Side-chain replacements in a nanobody designed against a helix-turn-helix regulator

The starting design was a nanobody (VHH) modelled with all three CDR loops against a largely helical surface of a helix-turn-helix transcriptional regulator from Actinomycetes. All structures and effects on binding were computed predictions, not measurements. Residues are numbered sequentially along each chain, not by an antibody scheme.

Target sequence: MTTDTTRRPATGADPEQACPIAGVVDLVFSRWTTPILWALHEFGRQRFVELERRLTSISPKVLTQRLRQLERDGLVRRTYYPEVPPRVEYEISDLGRSLAPLFAALADWSAANLPQVEQARQDYDAR

Starting design: ELQLVESGGGLVQAGGSLTVSCAASGDVKGIWRMGWSRQAPGKERELVAEIQVLGDTYYADTVKGRFTISRDNAKNTLYLQMNSLKPEDTAMYYCAAFRVSADSWSFHWGQGTQVTVSG

Predicted structure:
């Protein structure tokens, strides 16, 4: 019997693919998710240029990409008005608003535990 | 209410170093991100450096290798060590924090501290 150290379990058993929240974790830790959701929560329906002005230092390309992902995930609603010129507006969904307690809990955990995390990183790097 | 107060700005010669500080007080829980932005006359405000919720840092390309952001959680103070300063670094430097609670999310800005690089 040859031993194969790269053997993977069947679909759904791979720890990375079996993690039911992996996509949500990536979304939550995206650099611009919380600022975008904040802007839409605080100021209501916004056009792209209004978001760009409120979110200093985000590039138009990155903002476009994040808004598409947030829309795809149901956290942001995009409304197209077929005017001349066309008008597009964004707003936070009820699902998007429901993330606030999760963000708050993670921020509090980080504030309490980040010194321990940083010490562990230093210990590891010194080996 | 979260309050942010910057200090440490001033006049410095090109090639010199300066540290600016931001003291946070009041509602200091729930800080998701904290960082420094700057605005030069006639230019838009730009993000300079940031510490994110799990401690990872970000630096703008224009300051990488010269600036170091750090935070002292015991003192609730954010620092920006600026080395090898250039006249292009002249700007008003603002401390900012993004705070999240179960009830609200908000950006908070300080009043800014002026950094002027001459020569």
């Amino acid at each position: 019997m040859t031993t194969d150290t790269t053997r993977r379990p069947a679909t759904g058993a791979d720890p990375e693919q079996a993690c039911p929240i992996a996509g949500v974790v990536d979304l939550v830790f995206s650099r611009w998710t919380t600022p975008i959701l904040w802007a839409l929560h605080e100021f209501g329906r916004q056009r792209f240029v209004e978001l760009e002005r409120r979110l200093t230092s985000i590039s138009p390309k990155v903002l476009t990409q994040r808004l598409r992902q947030l829309e795809r995930d149901g956290l942001v609603r995009r409304t197209y008005y077929p005017e001349v010129p066309p008008r597009v507006e964004y707003e936070i969904s009820d699902l998007g608003r429901s993330l606030a307690p999760l963000f708050a809990a993670l921020a509090d955990w980080s504030a309490a535990n980040l010194p321990q995390v940083e010490q562990a990183r230093q210990d590891y790097d010194a080996r | 209410e979260l309050q942010l107060v910057e200090s440490g700005g001033g006049l410095v010669q090109a090639g010199g170093s300066l540290t600016v500080s931001c003291a946070a007080s009041g509602d200091v829980k729930g800080i998701w991100r904290m960082g420094w932005s700057r605005q030069a006359p006639g230019k838009e405000r730009e993000l300079v450096a940031e510490i994110q919720v799990l401690g990872d840092t970000y630096y703008a390309d224009t300051v990488k290798g010269r600036f170091t952001i750090s935070r002292d959680n015991a003192k609730n103070t954010l620092y920006l060590q600026m080395n090898s300063l250039k006249p292009e670094d002249t700007a008003m430097y603002y401390c900012a924090a993004f705070r999240v609670s179960a009830d609200s999310w908000s950006f908070h800005w300080g009043q800014g501290t002026q950094v002027t690089v001459s020569g």

The binder's W32 in CDR1 lay against target V28, T34, F103 and L106, while its W105 in CDR3 covered target T34, L37, W38, A100 and F103. Also from CDR3, F98 and F107 met target W38, and V100 rested on target A100, F103 and A104. In CDR2, V53 and L54 added nonpolar contacts, and E50 and Y58 engaged target R31 through a salt bridge and packing, respectively. The backbones of binder G30 and V53 formed hydrogen bonds to target D108 and S110, respectively. Each trial modified the best design so far, termed the incumbent.

1. The combination W32H + R33F + V53L + W105F scored below the starting design and was discarded. It shrank both of the binder's interface tryptophans, enlarged a CDR2 side chain and removed the CDR1 arginine that had hydrogen-bonded to the backbone of target R31. The variant could not be placed reliably on the target, and no single replacement could be blamed.

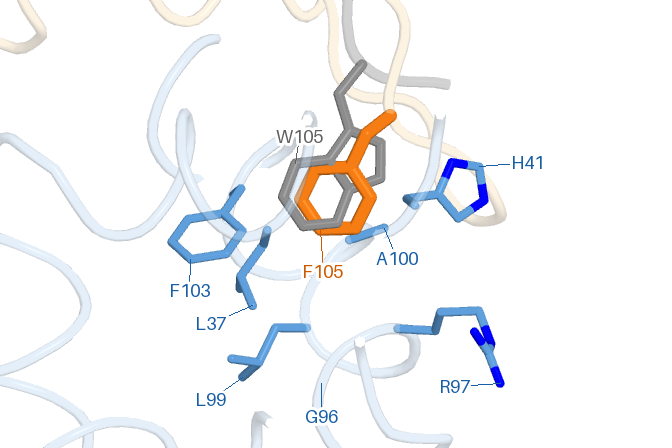
W105F is shown near target L37, H41, A100 and F103, with the old side chain gray, the new one orange and target residues blue. Only one of the repeated predictions is pictured each time, with dashes for its possible hydrogen bonds; the discussion ignores those that don't recur across predictions.

2. I31R, in CDR1, also scored below the incumbent. The isoleucine had only grazed target A107. A long, charged side chain may have been hard to accommodate beside this nonpolar spot, but the variant's placement was too uncertain to confirm it.

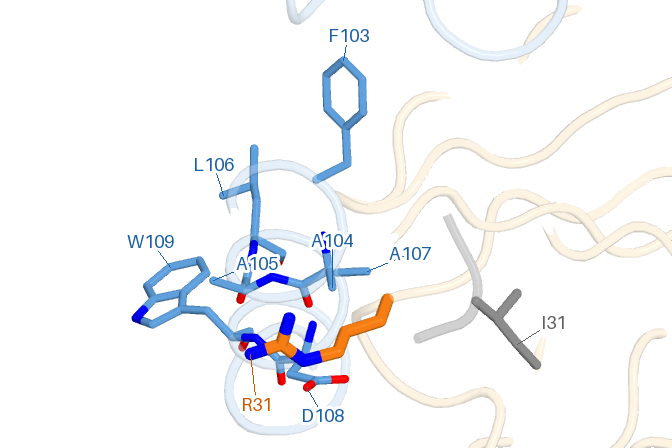
I31R is shown near target A104, A107 and D108, with the variant laid onto the earlier design's pose.

3. With F107W in CDR3, the design scored below the incumbent. The phenylalanine had rested against target W38, and no dependable binding mode emerged after its replacement. The larger indole ring may have exceeded the space available.

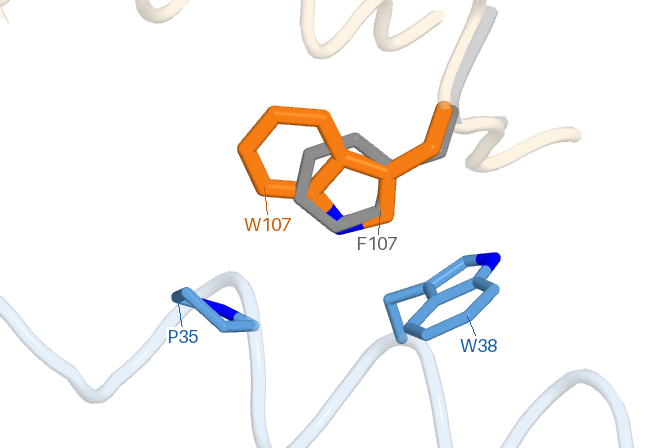
F107W is shown with target P35 and W38.

4. W32L + E50Y + S106N + F107A scored below the incumbent. The binder gave up its CDR1 tryptophan, the charge that paired with target R31 and a ring that met target W38, which binder S106 had only brushed. Any of these changes could have mattered, and the new contacts remained unresolved.

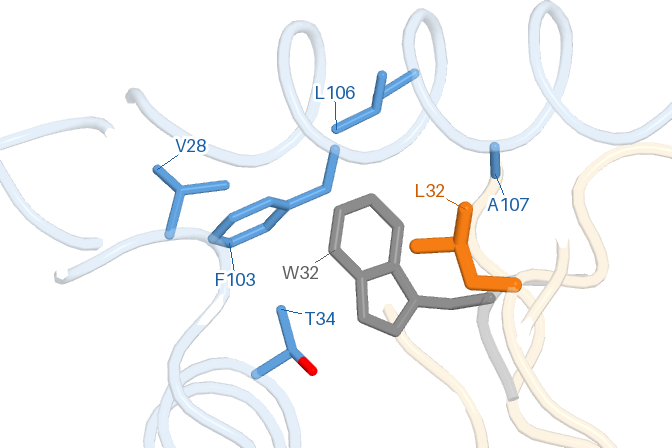
W32L is shown near target V28, T34, F103 and L106, with the variant superposed on the earlier design's pose.

5. A variant carrying G30K + L54G + Y58D + A102V scored below the incumbent. In CDR2, it lost the side chains that lay on target F29 and R31. It also altered the CDR1 glycine bonded to target D108 and a CDR3 alanine lightly touching target A100, P101 and A104. Lost packing was a plausible cause, though no reliable complex was available to check it.

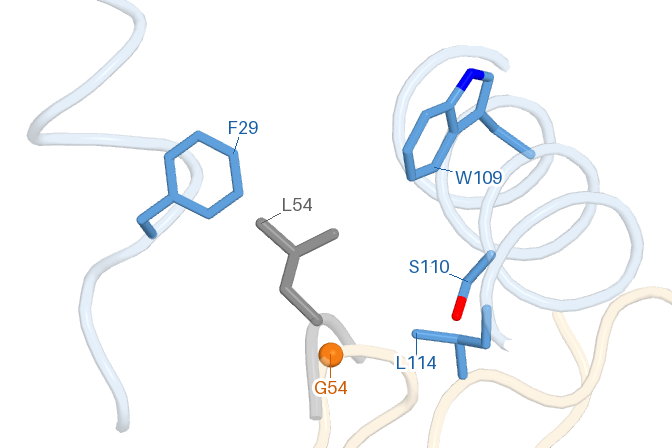
L54G is shown with target F29, W109, S110 and L114.

6. W105Q alone scored below the incumbent. The CDR3 tryptophan had spanned the hydrophobic surface around target L37, W38 and F103, whereas the glutamine variant found no convincing placement. A flexible, polar amide was probably a poor cover for that surface.

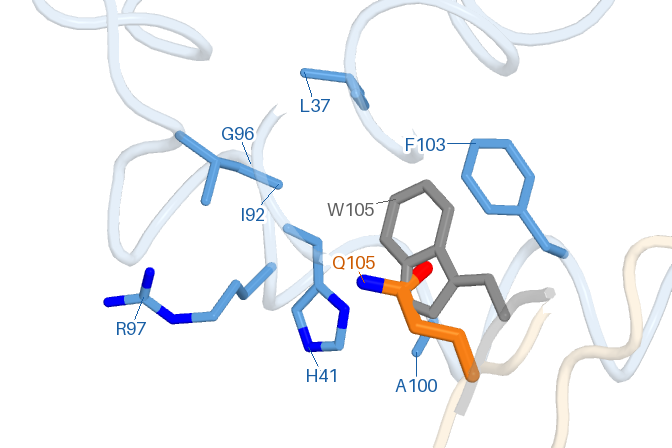
W105Q is shown with target L37, H41, A100 and F103.

7. The replacement W32S scored below the incumbent. Serine was presumably too small and polar to fill the space that this CDR1 tryptophan had occupied among target V28, T34, F103 and L106. The variant's own contacts could not be assigned.

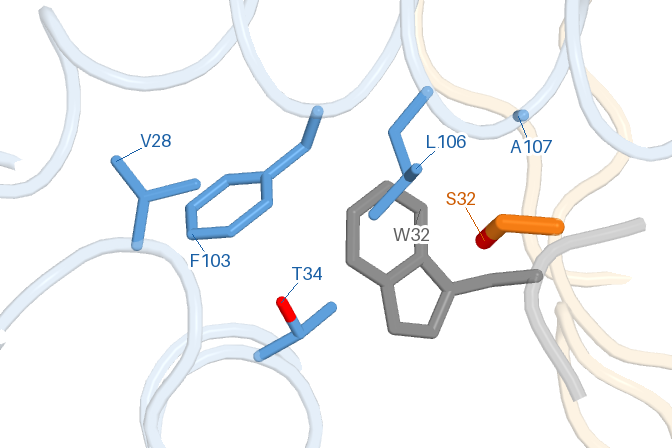
W32S is shown with target V28, T34, F103 and L106.

8. V100Y gave a design that scored below the incumbent. The compact CDR3 valine had sat against the target helix bearing A100, F103 and A104. Tyrosine may have been too bulky there, although the modelled arrangement was too doubtful to establish a clash.

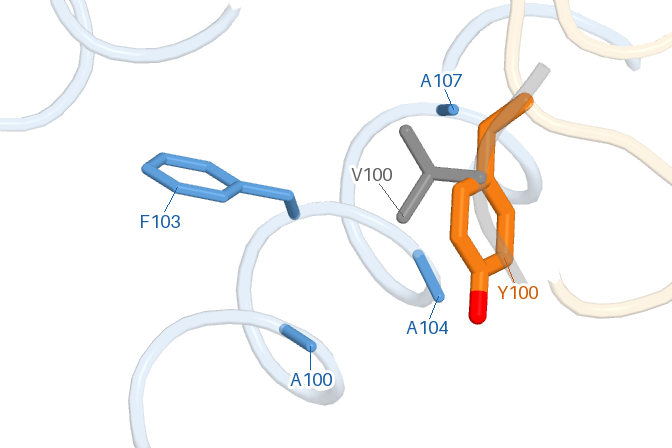
V100Y is shown with target A100, F103, A104 and A107.

9. W32Y + L54T + S101F + S106E scored below the incumbent, which was still the starting design. The first two replacements put smaller, more polar residues where the binder had met target F103 and F29, respectively. The others added bulk and charge at CDR3 positions with only marginal contact. No trustworthy pose resulted, and their effects could not be separated.

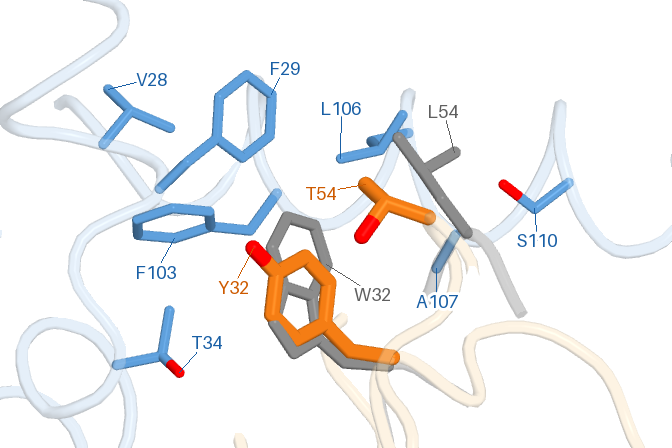
W32Y + L54T are shown with target V28, F29, T34, F103 and L106.

10. R33Q + A102P + W105F + F107L scored far above the starting design and became the incumbent. In CDR1, Q33 lay against target P35, giving up the arginine's hydrogen bond but removing a positive charge from beside target R31. In CDR3, P102 packed against target P101, which alanine had merely skimmed, and L107 kept the contact with target W38. Binder F105 retained target L37, W38, A100 and F103 while exchanging T34 for H41. Elsewhere, binder K29 reached target D108, and binder F98 traded target T34 for P35. Reduced repulsion, a stiffer loop and better-fitting side chains were all possible explanations, but none was isolated. W105F had also appeared in trial 1, so neither combination revealed its individual effect.

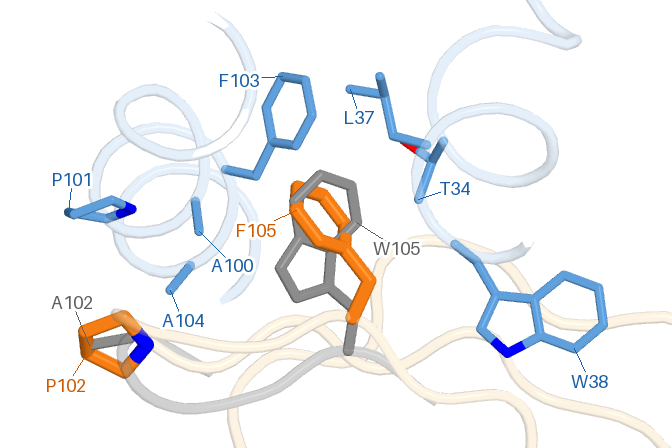
W105F + A102P are shown with target L37, W38, A100, P101 and F103.

11. Adding S101T gave a design that scored above the new incumbent and succeeded it. Like serine, this CDR3 threonine made only glancing contact with target A100 and A104, now extended to target P101. These contacts hardly explained the gain, though the branched side chain may have steadied the loop.

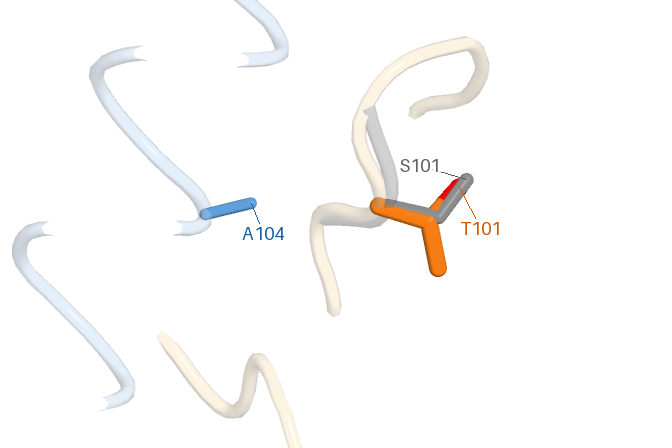
S101T is shown with target A104.

12. Q52D, in CDR2, scored below the incumbent and was dropped. The glutamine had lightly touched target R31, but aspartate, despite its complementary charge, made no consistent target contact, perhaps because it was shorter. The binder also lost a contact that its V53 had by then formed with target F29.

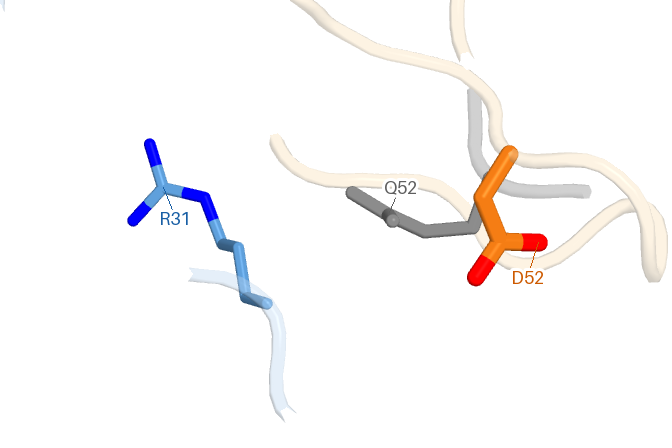
Q52D is shown with target R31.

13. The G30P variant scored below the incumbent. Proline gave CDR1 contacts with target A104 and A107, but the backbone hydrogen bond to target D108 disappeared, as did the contact between binder V53 and target F29. Proline lacks an amide hydrogen and restricts the backbone, so the added packing probably failed to repay the lost bond or flexibility.

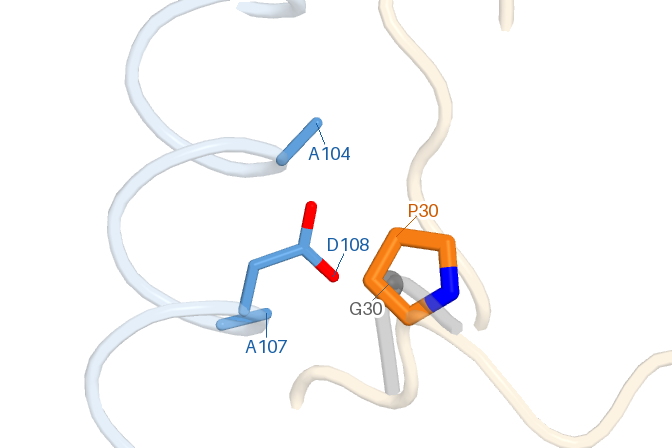
G30P is shown with target A104, A107 and D108.

14. F98Y scored above the incumbent and was carried forward. This CDR3 ring lay against target P35 and W38 both before and after the replacement. No hydrogen bond to the target was identified for the new hydroxyl, leaving the improvement unexplained by the contacts.

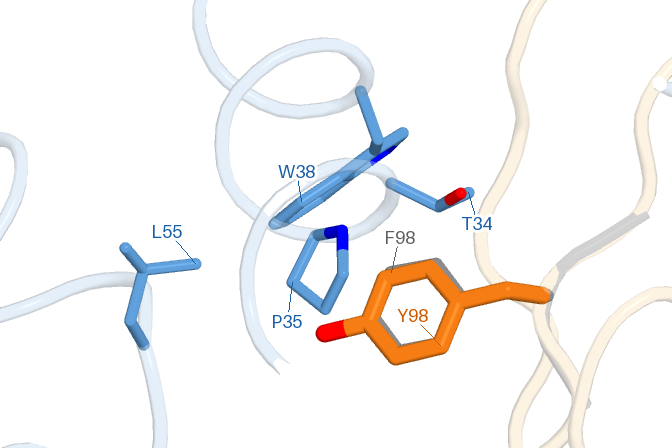
F98Y is shown with target T34, P35, W38 and L55.

15. With W32F, the design scored about level with the incumbent, which was retained. The CDR1 tryptophan had by now added a contact with target F29 and a hydrogen bond to target T34. Phenylalanine lost both, along with target V28, but still covered target T34, F103 and L106. Binder V53 gained target L106 and binder Y98 gained target T34, which may have compensated for the smaller ring.

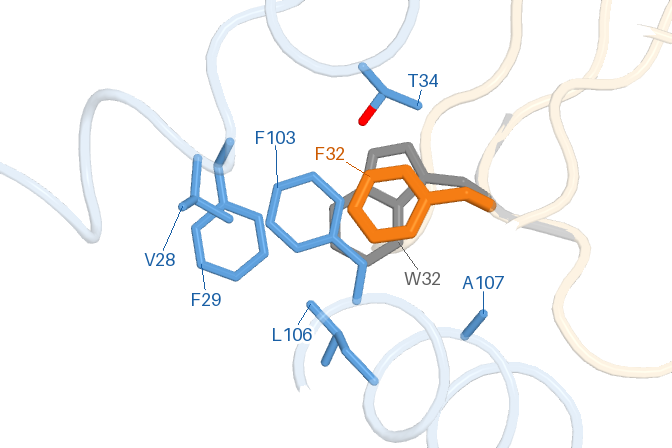
W32F is shown with target V28, F29, T34, F103 and L106.

16. F105I scored below the incumbent and was not kept. The CDR3 isoleucine held on to target L37 and W38 but no longer reached H41, A100 or F103. Binder Y98 gained target T34, while binder K29 lost target D108. A broad aromatic ring appeared better suited to bridging these target helices.

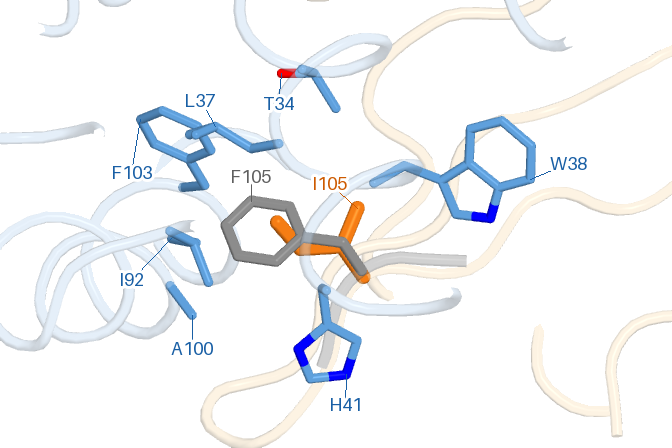
F105I is shown with target L37, W38, H41, A100 and F103.

17. V100I scored below the incumbent. The longer CDR3 side chain kept target A100 and F103 and additionally reached target T34, so lost contacts did not account for the result. Together with V100Y, it suggested that this site had little room for anything larger than valine.

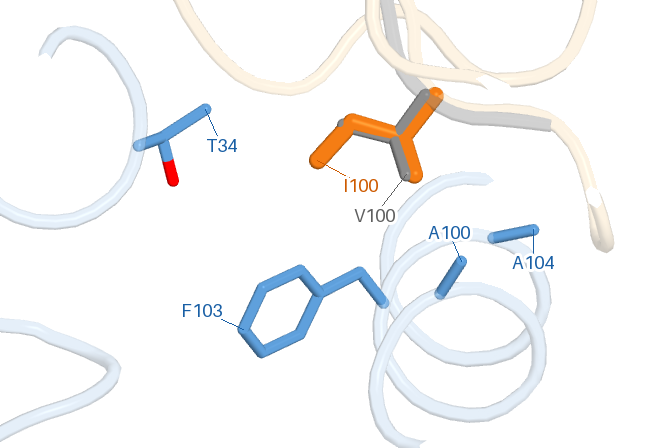
V100I is shown with target T34, A100, F103 and A104.

The best design overall was that of trial 14, carrying R33Q + F98Y + S101T + A102P + W105F + F107L. It scored far above the starting design, and its interface was predicted with confidence.

Final design: ELQLVESGGGLVQAGGSLTVSCAASGDVKGIWQMGWSRQAPGKERELVAEIQVLGDTYYADTVKGRFTISRDNAKNTLYLQMNSLKPEDTAMYYCAAYRVTPDSFSLHWGQGTQVTVSG

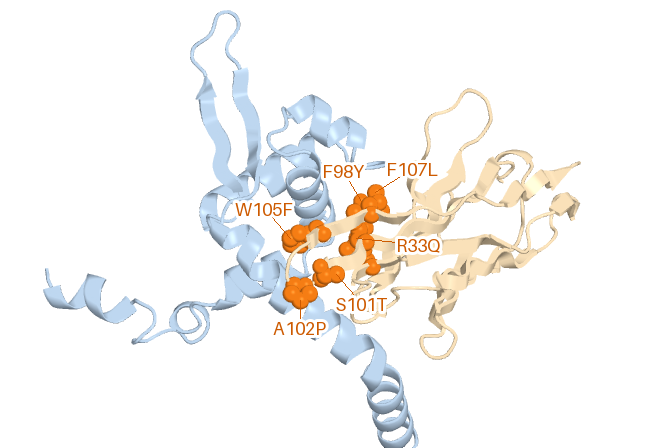
The final complex is shown with the target pale blue, the binder pale orange and the side chains that differ from the start as orange spheres.

Against this target, the predictions favored a hydrophobic core built on aromatic side chains at binder positions 32 and 105, both meeting target F103. Tryptophan and phenylalanine served about equally at 32, and the best design had phenylalanine at 105. Around this core they favored valine at binder position 100, threonine at 101 and tyrosine at 98, the last lying against target P35 and W38. Neutral Q33, rigid P102 and aliphatic L107 in the binder were favored as a group with F105.

The preferred interface also kept binder E50 and Y58 on target R31, binder V53 and L54 on target F29, and the backbone hydrogen bonds to target D108 and S110, although of the binder residues involved only G30 was varied alone. On the binder, the predictions disfavored serine at 32, glutamine or isoleucine at 105, extra bulk at 100 or 107, proline at 30, arginine at 31 and aspartate at 52.